The target is LptE, a bacterial LPS-assembly lipoprotein.

Target sequence: MRKMVIFGALLLVGCCGYSTRALLPSYLKTIYISDVENKTLRPLLAENLRDGVVLAFTRSGRLRVSSDASADLVLRVSITGYRRTAAVYDASRNVSQWKYELRFESQCRDQVKNTVLWDDRKTTSEVLDAELDEEEGIRKLLERAADEIVRSTLLAW

Starting minibinder: SILEELEKQREFILKFIDEKKKQIEELKKNPKAEKNREFKERINKGAIKVLKIVNIEIKIVKILLQ

Predicted complex (target, then binder):
Amino acid sequence: MRKMVIFGALLLVGCCGYSTRALLPSYLKTIYISDVENKTLRPLLAENLRDGVVLAFTRSGRLRVSSDASADLVLRVSITGYRRTAAVYDASRNVSQWKYELRFESQCRDQVKNTVLWDDRKTTSEVLDAELDEEEGIRKLLERAADEIVRSTLLAW
Amino acid sequence: SILEELEKQREFILKFIDEKKKQIEELKKNPKAEKNREFKERINKGAIKVLKIVNIEIKIVKILLQ
Repeated sequence: MRKMVIFGALLLVGCCGYSTRALLPSYLKTIYISDVENKTLRPLLAENLRDGVVLAFTRSGRLRVSSDASADLVLRVSITGYRRTAAVYDASRNVSQWKYELRFESQCRDQVKNTVLWDDRKTTSEVLDAELDEEEGIRKLLERAADEIVRSTLLAW
Repeated sequence: SILEELEKQREFILKFIDEKKKQIEELKKNPKAEKNREFKERINKGAIKVLKIVNIEIKIVKILLQ
């Protein structure tokens, strides 16, 4: 009975580390999130996306986010476009749902092997109720984009 | 070691939370920035939750290393 309790506690600690890092090579432990470039006319997208990406990597627990650019991985993101378009109209011909789109380019570099781990151009989208104000829609869009960036990094193997 | 890595993660999260708190206080001075402040508060709330998890993990690892 004592061995099963100790074994269970070890599995909990190992499970968090083991299952979250099953796809990553063991030499990759840290990631630096570079300042996000904003090529659009809409302010605050880059700062808020960077905050979302930092939080998303921190939540994943698979890579430690570092303040040091000499980290094992370096992520660079450039926001190239944002738009909101009508997606659905109601019976009175008013917009009932908006489609939010964020275009961005991302590159993740492996600095240990000096190679590009992945790069991509992506459009992330959300269709949201028109009663939601645009700033809240943008926040949801940025959270989705951040989650996609984290998944791209963790699944690049 | 795993404890050393967890402590580095905790230190980073604490600095991130402190940075967001300062940004939130600055944004409170501008009523036109309410939506951005709310976003930063959501980010900080998420970071505080991660900090709680990391603190628990550190406690567990310290017990296991005894």

All structures and effects on binding described here come from computation, and none has been measured.

The first step changes F to R at position 39 and A to E at position 47, both in the binder's second helix. The modelled interaction gets much weaker. In the starting design, which is the reference, F39 lies against the target's N48 and R139, while A47 only grazes its L55. The variant has no reliable placement on the target. An arginine might be repelled by R139, and a glutamate may sit poorly beside a leucine, but the effects cannot be separated.

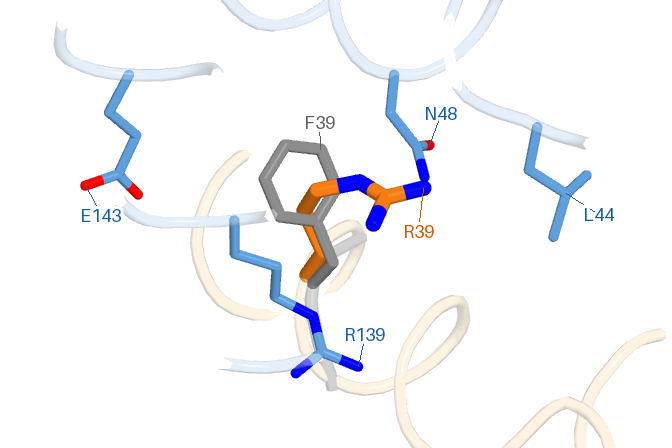
F to R at position 39, overlaid on the earlier pose near the target's N48 and R139, with the old side chain gray, the new one orange and target residues blue. The close-ups each come from a single predicted structure, whose polar contacts are dashed; the description keeps to bonds found in a majority of the models.

Next come I to L at position 2, in the first helix, and I to W at position 43, in the second. Together they leave the modelled interaction far weaker. I2 makes no lasting contact with the target, whereas I43 rests on the target's D51. No convincing pose emerges, and the likelier cause is a tryptophan too bulky for the space isoleucine fills.

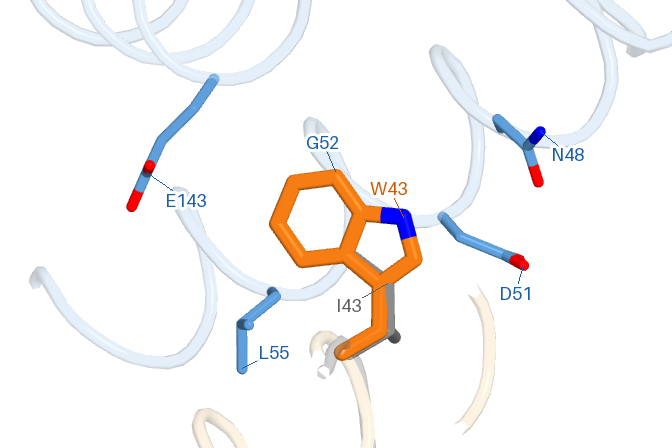
I to W at position 43, with the target's N48, D51, G52 and L55.

With F to H at position 12 and K to M at position 20, both in the first helix, the modelled interaction weakens sharply. F12 covers the target's V54, V65 and S66, and K20 forms a salt bridge with its D51. Histidine is a more polar partner for the valines, and methionine has no charge to offer the aspartate. Either could explain why the binder's position becomes uncertain.

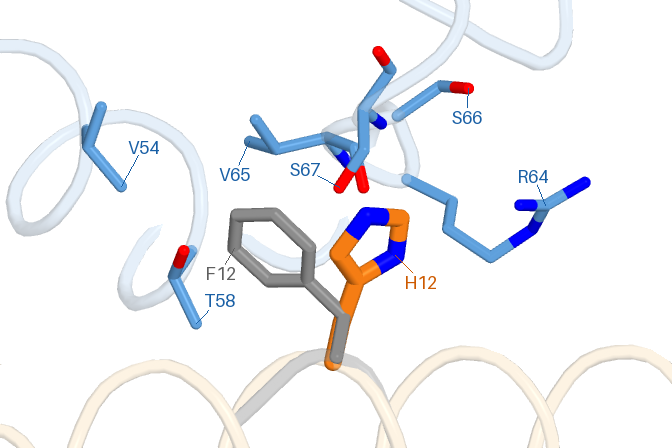
F to H at position 12, overlaid on the earlier pose by the target's V54, V65 and S66.

The following step pairs F to L at position 12 with F to L at position 39. Again the modelled interaction is much weaker, with no dependable pose. Leucine remains hydrophobic but lacks the broad, flat face that the rings present to the target's valines and to its N48 and R139. Hydrophobicity alone therefore seems insufficient at one or both sites.

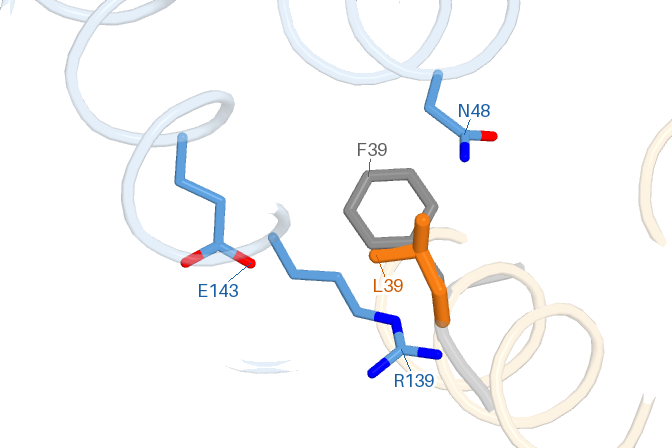
F to L at position 39, overlaid on the earlier pose by the target's N48, R139 and E143.

Changing Q to R at position 9, in the first helix, makes the modelled interaction much stronger. Q9 lies against the target's R64. The arginine keeps that contact and adds a hydrogen bond to the backbone of the target's T58, near the end of a helix. Its length and donor groups suit an exposed backbone carbonyl, and that bond plausibly outweighs any repulsion from R64. This variant becomes the reference.

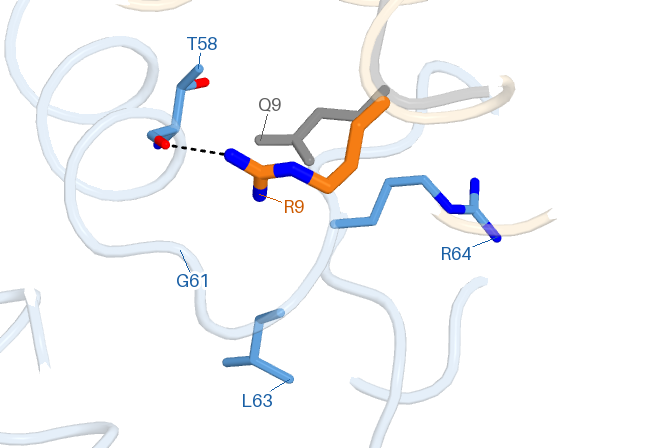
Q to R at position 9, with the target's T58, G61, L63 and R64.

On this background, K to Y at position 20 and I to E at position 43 produce a far weaker modelled interaction. Both original side chains touch the target's D51. The mutations take away a positive partner of that aspartate and put a negative charge beside it, which may be why the binder finds no well-defined place.

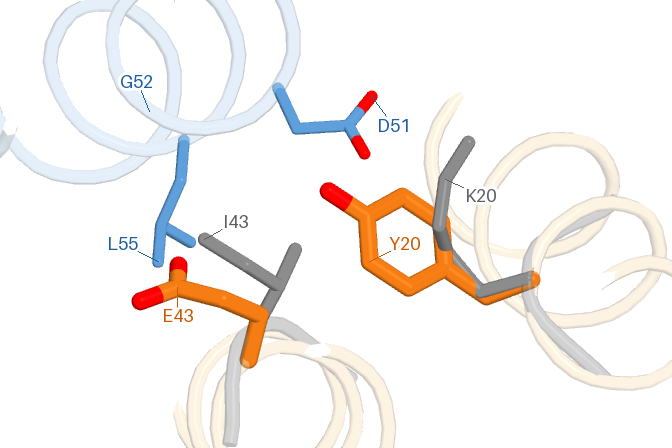
K to Y at position 20 and I to E at position 43, overlaid on the earlier pose by the target's D51, G52 and L55.

A to Y at position 47 is tried alone, and the modelled interaction weakens greatly. The alanine has only a glancing contact with the target's L55, and with tyrosine there is no trustworthy pose. The slight contact evidently need not mean spare room: a small side chain may be what lets the second helix lie close to the target.

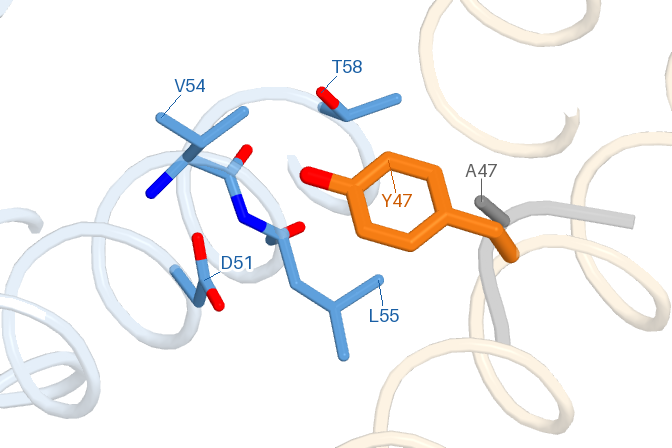
A to Y at position 47, with the target's D51, V54, L55 and T58.

Reversing two charges on the second helix, K to E at position 40 and R to E at position 42, gives a much weaker modelled interaction. In the reference, K40 forms salt bridges with the target's E47 and D51 and a hydrogen bond with its N48. R42 pairs with the target's E136, although it also lies near the positive R139. Glutamates would turn those salt bridges into repulsions, a likely reason that the variant has no settled pose.

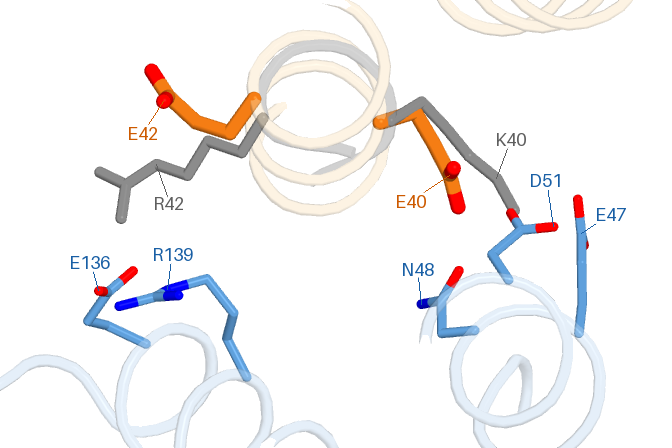
K to E at position 40 and R to E at position 42, overlaid on the earlier pose by the target's E47, D51, E136 and R139.

After F to D at position 39, the modelled interaction is far weaker. Aspartate could in principle pair with the target's R139, yet no credible complex forms. Because this mutation comes alone, it shows that the position matters, and it suggests that the ring's packing against the target's N48 and R139 is worth more than a complementary charge.

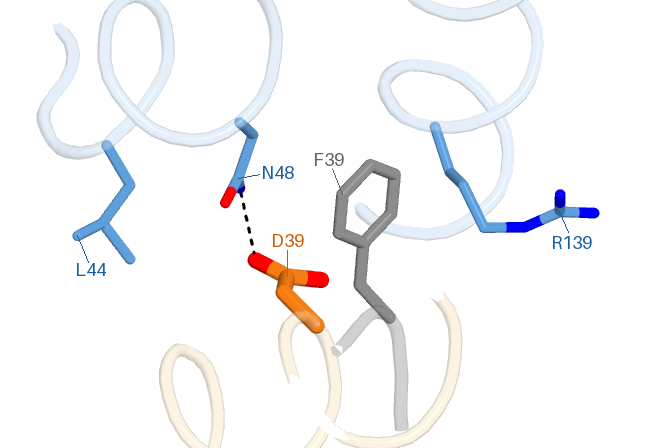
F to D at position 39, with the target's L44, N48 and R139.

The next step combines R to I at position 9 with Q to S at position 23, and the modelled interaction loses much of its strength. An isoleucine side chain cannot make the hydrogen bond that R9 gives the backbone of the target's T58. Q23 only brushes the target's E47 and D51, so position 9 is the stronger suspect for the uncertain pose, though serine may contribute.

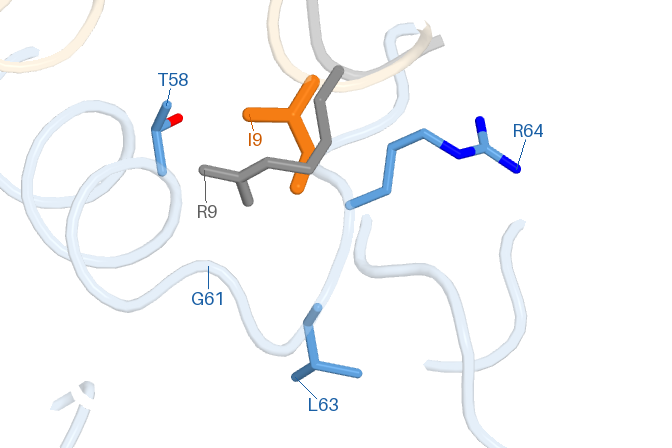
R to I at position 9, with the target's T58, G61, L63 and R64.

K to D at position 20 weakens the modelled interaction by a wide margin. The lysine's salt bridge with the target's D51 is gone, and the binder adopts a different pose in which D20 pairs with the target's R62. Repulsion from D51 probably disfavors the original arrangement, and the new salt bridge does not make up for leaving it.

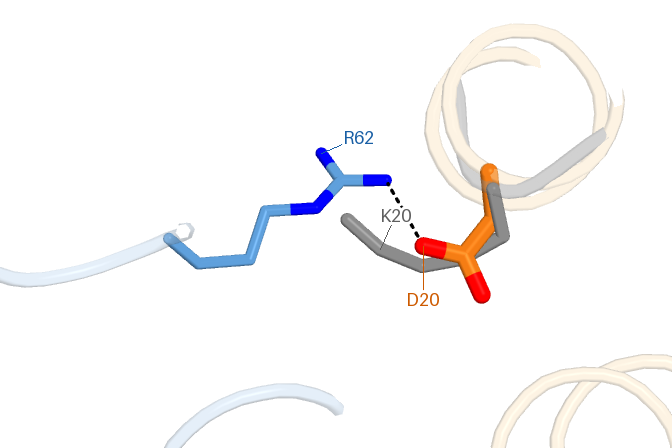
K to D at position 20, with the old binder overlaid on the new pose and the target's R62 drawn.

Two first-helix mutations follow, I to N at position 13 and Q to R at position 23. The result is a much weaker modelled interaction. I13 sits against the target's T58, a nonpolar contact that asparagine would make poorly. Arginine at position 23 looks suited to the target's nearby E47 and D51, but without a reliable pose there is no telling whether it helps or harms.

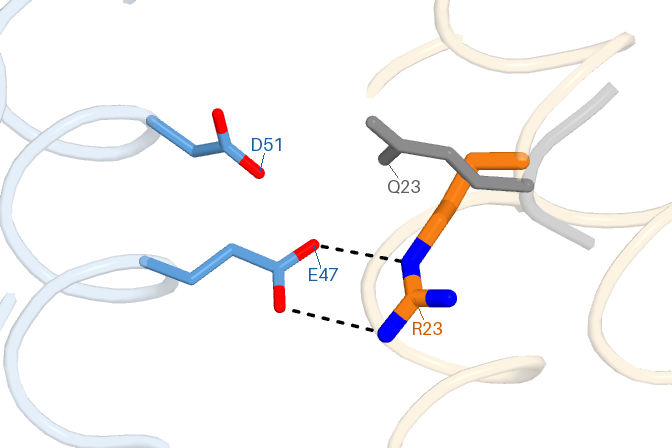
Q to R at position 23, with the target's E47 and D51.

When K to E at position 8 accompanies F to R at position 39, the modelled interaction gets far weaker. K8 lies close to the target's R64, so glutamate might relieve a clash of like charges. However, the variant also gives up the ring against the target's N48 and R139, and it cannot be placed with confidence. Given the result with aspartate at position 39, that loss could mask any benefit at position 8.

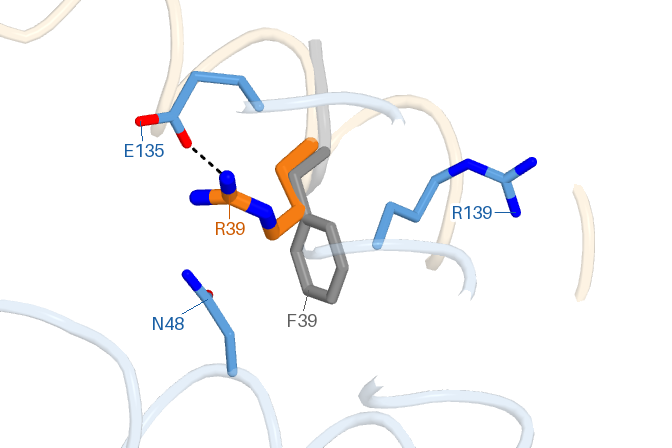
F to R at position 39, with the target's N48, E135 and R139.

K to F at position 40 and L to I at position 64 together weaken the modelled interaction severely, leaving the pose unresolved. Phenylalanine can reproduce neither the lysine's salt bridges with the target's E47 and D51 nor its hydrogen bond with N48. The binder's L64, near its C-terminus, touches the target's I6 in the reference. That exchange is chemically milder, so the lost charge is the more plausible cause.

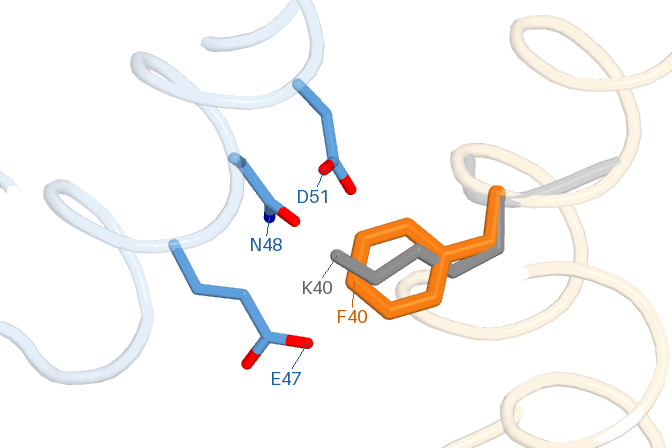
K to F at position 40, overlaid on the earlier pose by the target's E47, N48 and D51.

A large drop in the strength of the modelled interaction follows F to I at position 12 with F to M at position 39. The rings that rest on the target's V54 and V65 and on its N48 and R139 give way to a branched chain and a flexible one. As with the leucine pair, no clear pose remains, which again points to shape mattering at one site or both.

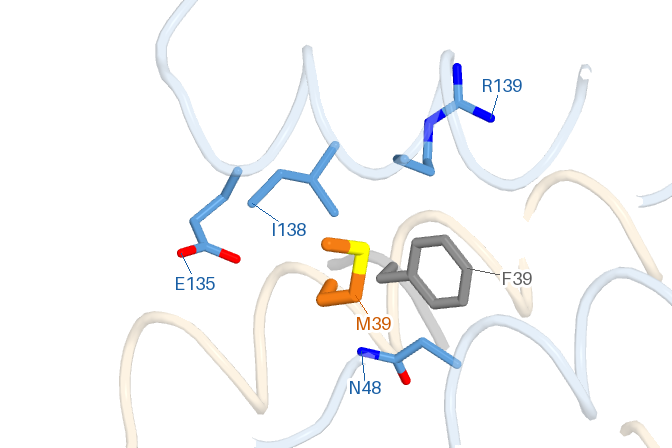
F to M at position 39, with the target's N48, E135, I138 and R139.

With N to Q at position 36 and G to E at position 46, both in the second helix, the modelled interaction gets stronger. Q36 keeps the asparagine's contact with the target's L44 and its hydrogen bond to N48. E46 packs against the target's L55, which glycine hardly reaches, while the binder's K40 loses its hydrogen bond to N48. The added packing may help, and replacing glycine may steady the helix, but neither mutation is tested alone. Both are carried into the new reference.

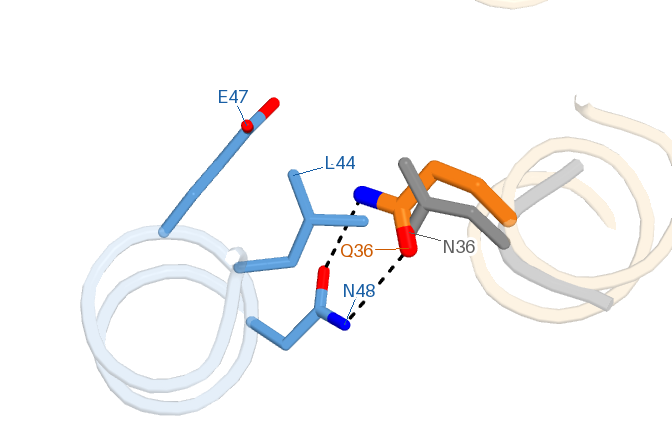
N to Q at position 36, with the target's L44, E47 and N48.

F to S at position 39 and I to S at position 43 make the modelled interaction much weaker than this reference. The serines form hydrogen bonds with the target's N48 and D51 respectively, but the pose shifts. The binder's F16 gains contact with the target's D51 and L55, and its E46 comes near the like-charged E143. Meanwhile, R9 loses its bond to the target's T58, I13 no longer packs on T58, and K20 no longer packs on D51. Small polar groups appear unable to replace the bulk that holds the binder in register.

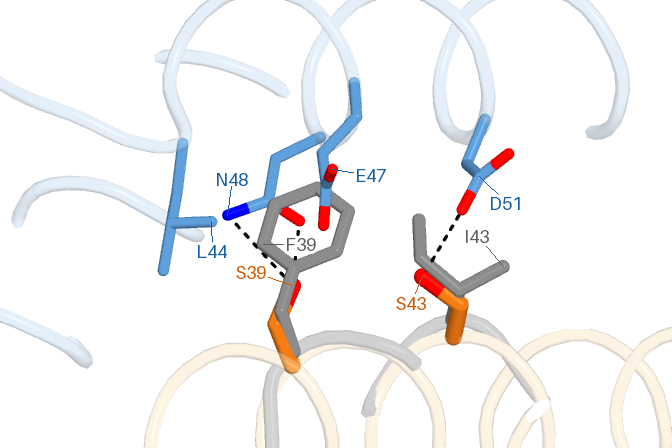
F to S at position 39 and I to S at position 43, with the old binder overlaid on the new pose by the target's N48 and D51.

For F to I at position 39, the modelled interaction is also far weaker. Isoleucine touches the target's E135 instead of N48 and R139. Elsewhere, the binder's R9 trades its hydrogen bond with the target's T58 for simple packing, E46 leaves the target's L55, and F16 picks up the target's D51 and L55. The ring thus seems to help position both helices, so that replacing it disturbs distant contacts.

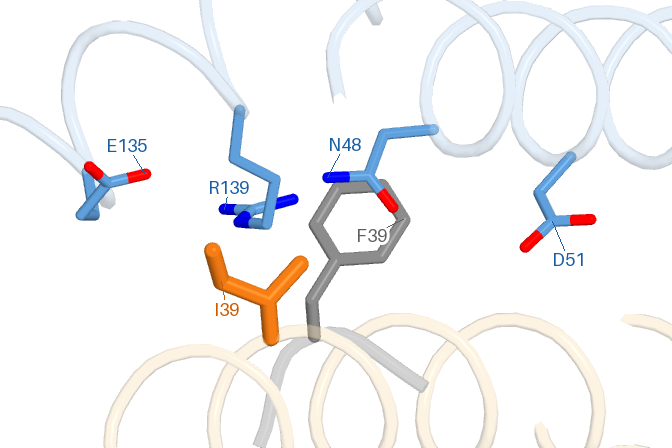
F to I at position 39, with the target's N48, D51, E135 and R139.

F to Y at position 12 leaves the modelled interaction essentially unchanged. Tyrosine keeps the packing on the target's V54 and V65 and adds a contact with its S66, while the binder's I60 loses touch with the target's A9. The preserved ring probably explains the tolerance. With no clear gain, the reference keeps phenylalanine.

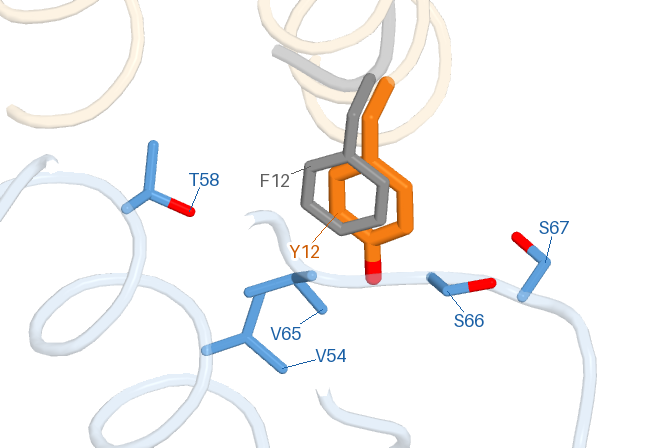
F to Y at position 12, with the target's V54, V65 and S66.

The best design overall carries Q to R at position 9, N to Q at position 36 and G to E at position 46. Its predicted interface is confident, and its modelled interaction is much stronger than that of the starting design.

Final sequence: SILEELEKRREFILKFIDEKKKQIEELKKNPKAEKQREFKERINKEAIKVLKIVNIEIKIVKILLQ

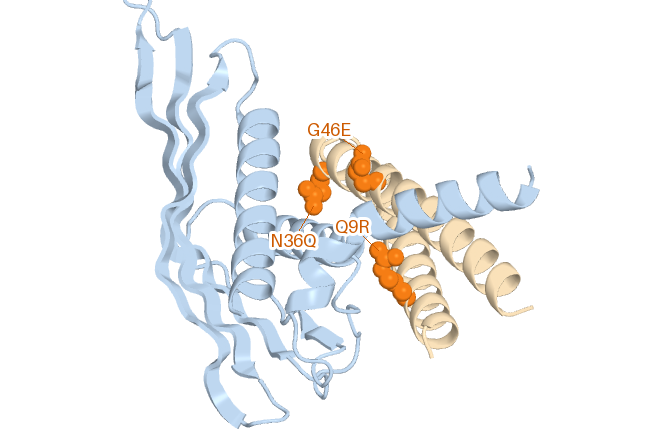
The final complex, with the target pale blue, the binder pale orange and the side chains that differ from the start as orange spheres.

The predictions favor a binder that combines aromatic packing with well-placed positive side chains. Position 39 does best as phenylalanine against the target's N48 and R139, since every variant that replaces it fares far worse. Position 12 accepts phenylalanine or tyrosine over the target's V54 and V65, though its other replacements are only tested alongside a second mutation. Arginine at position 9, reaching the backbone of the target's T58, gives the clearest single gain.

The target's acidic residues are best met by lysine at position 20, facing D51, and probably by lysine at position 40, facing E47 and D51, and arginine at position 42, facing E136. Paired mutations also suggest keeping isoleucine at positions 13 and 43. Glutamine at position 36 and glutamate at position 46 are favored as a pair, while position 47, beside the target's L55, appears to need a small side chain.

The predictions argue against acidic side chains near the target's D51, bulk at position 47, and exchanging the ring at position 39 for an aliphatic, polar or charged group, even one that makes a new contact.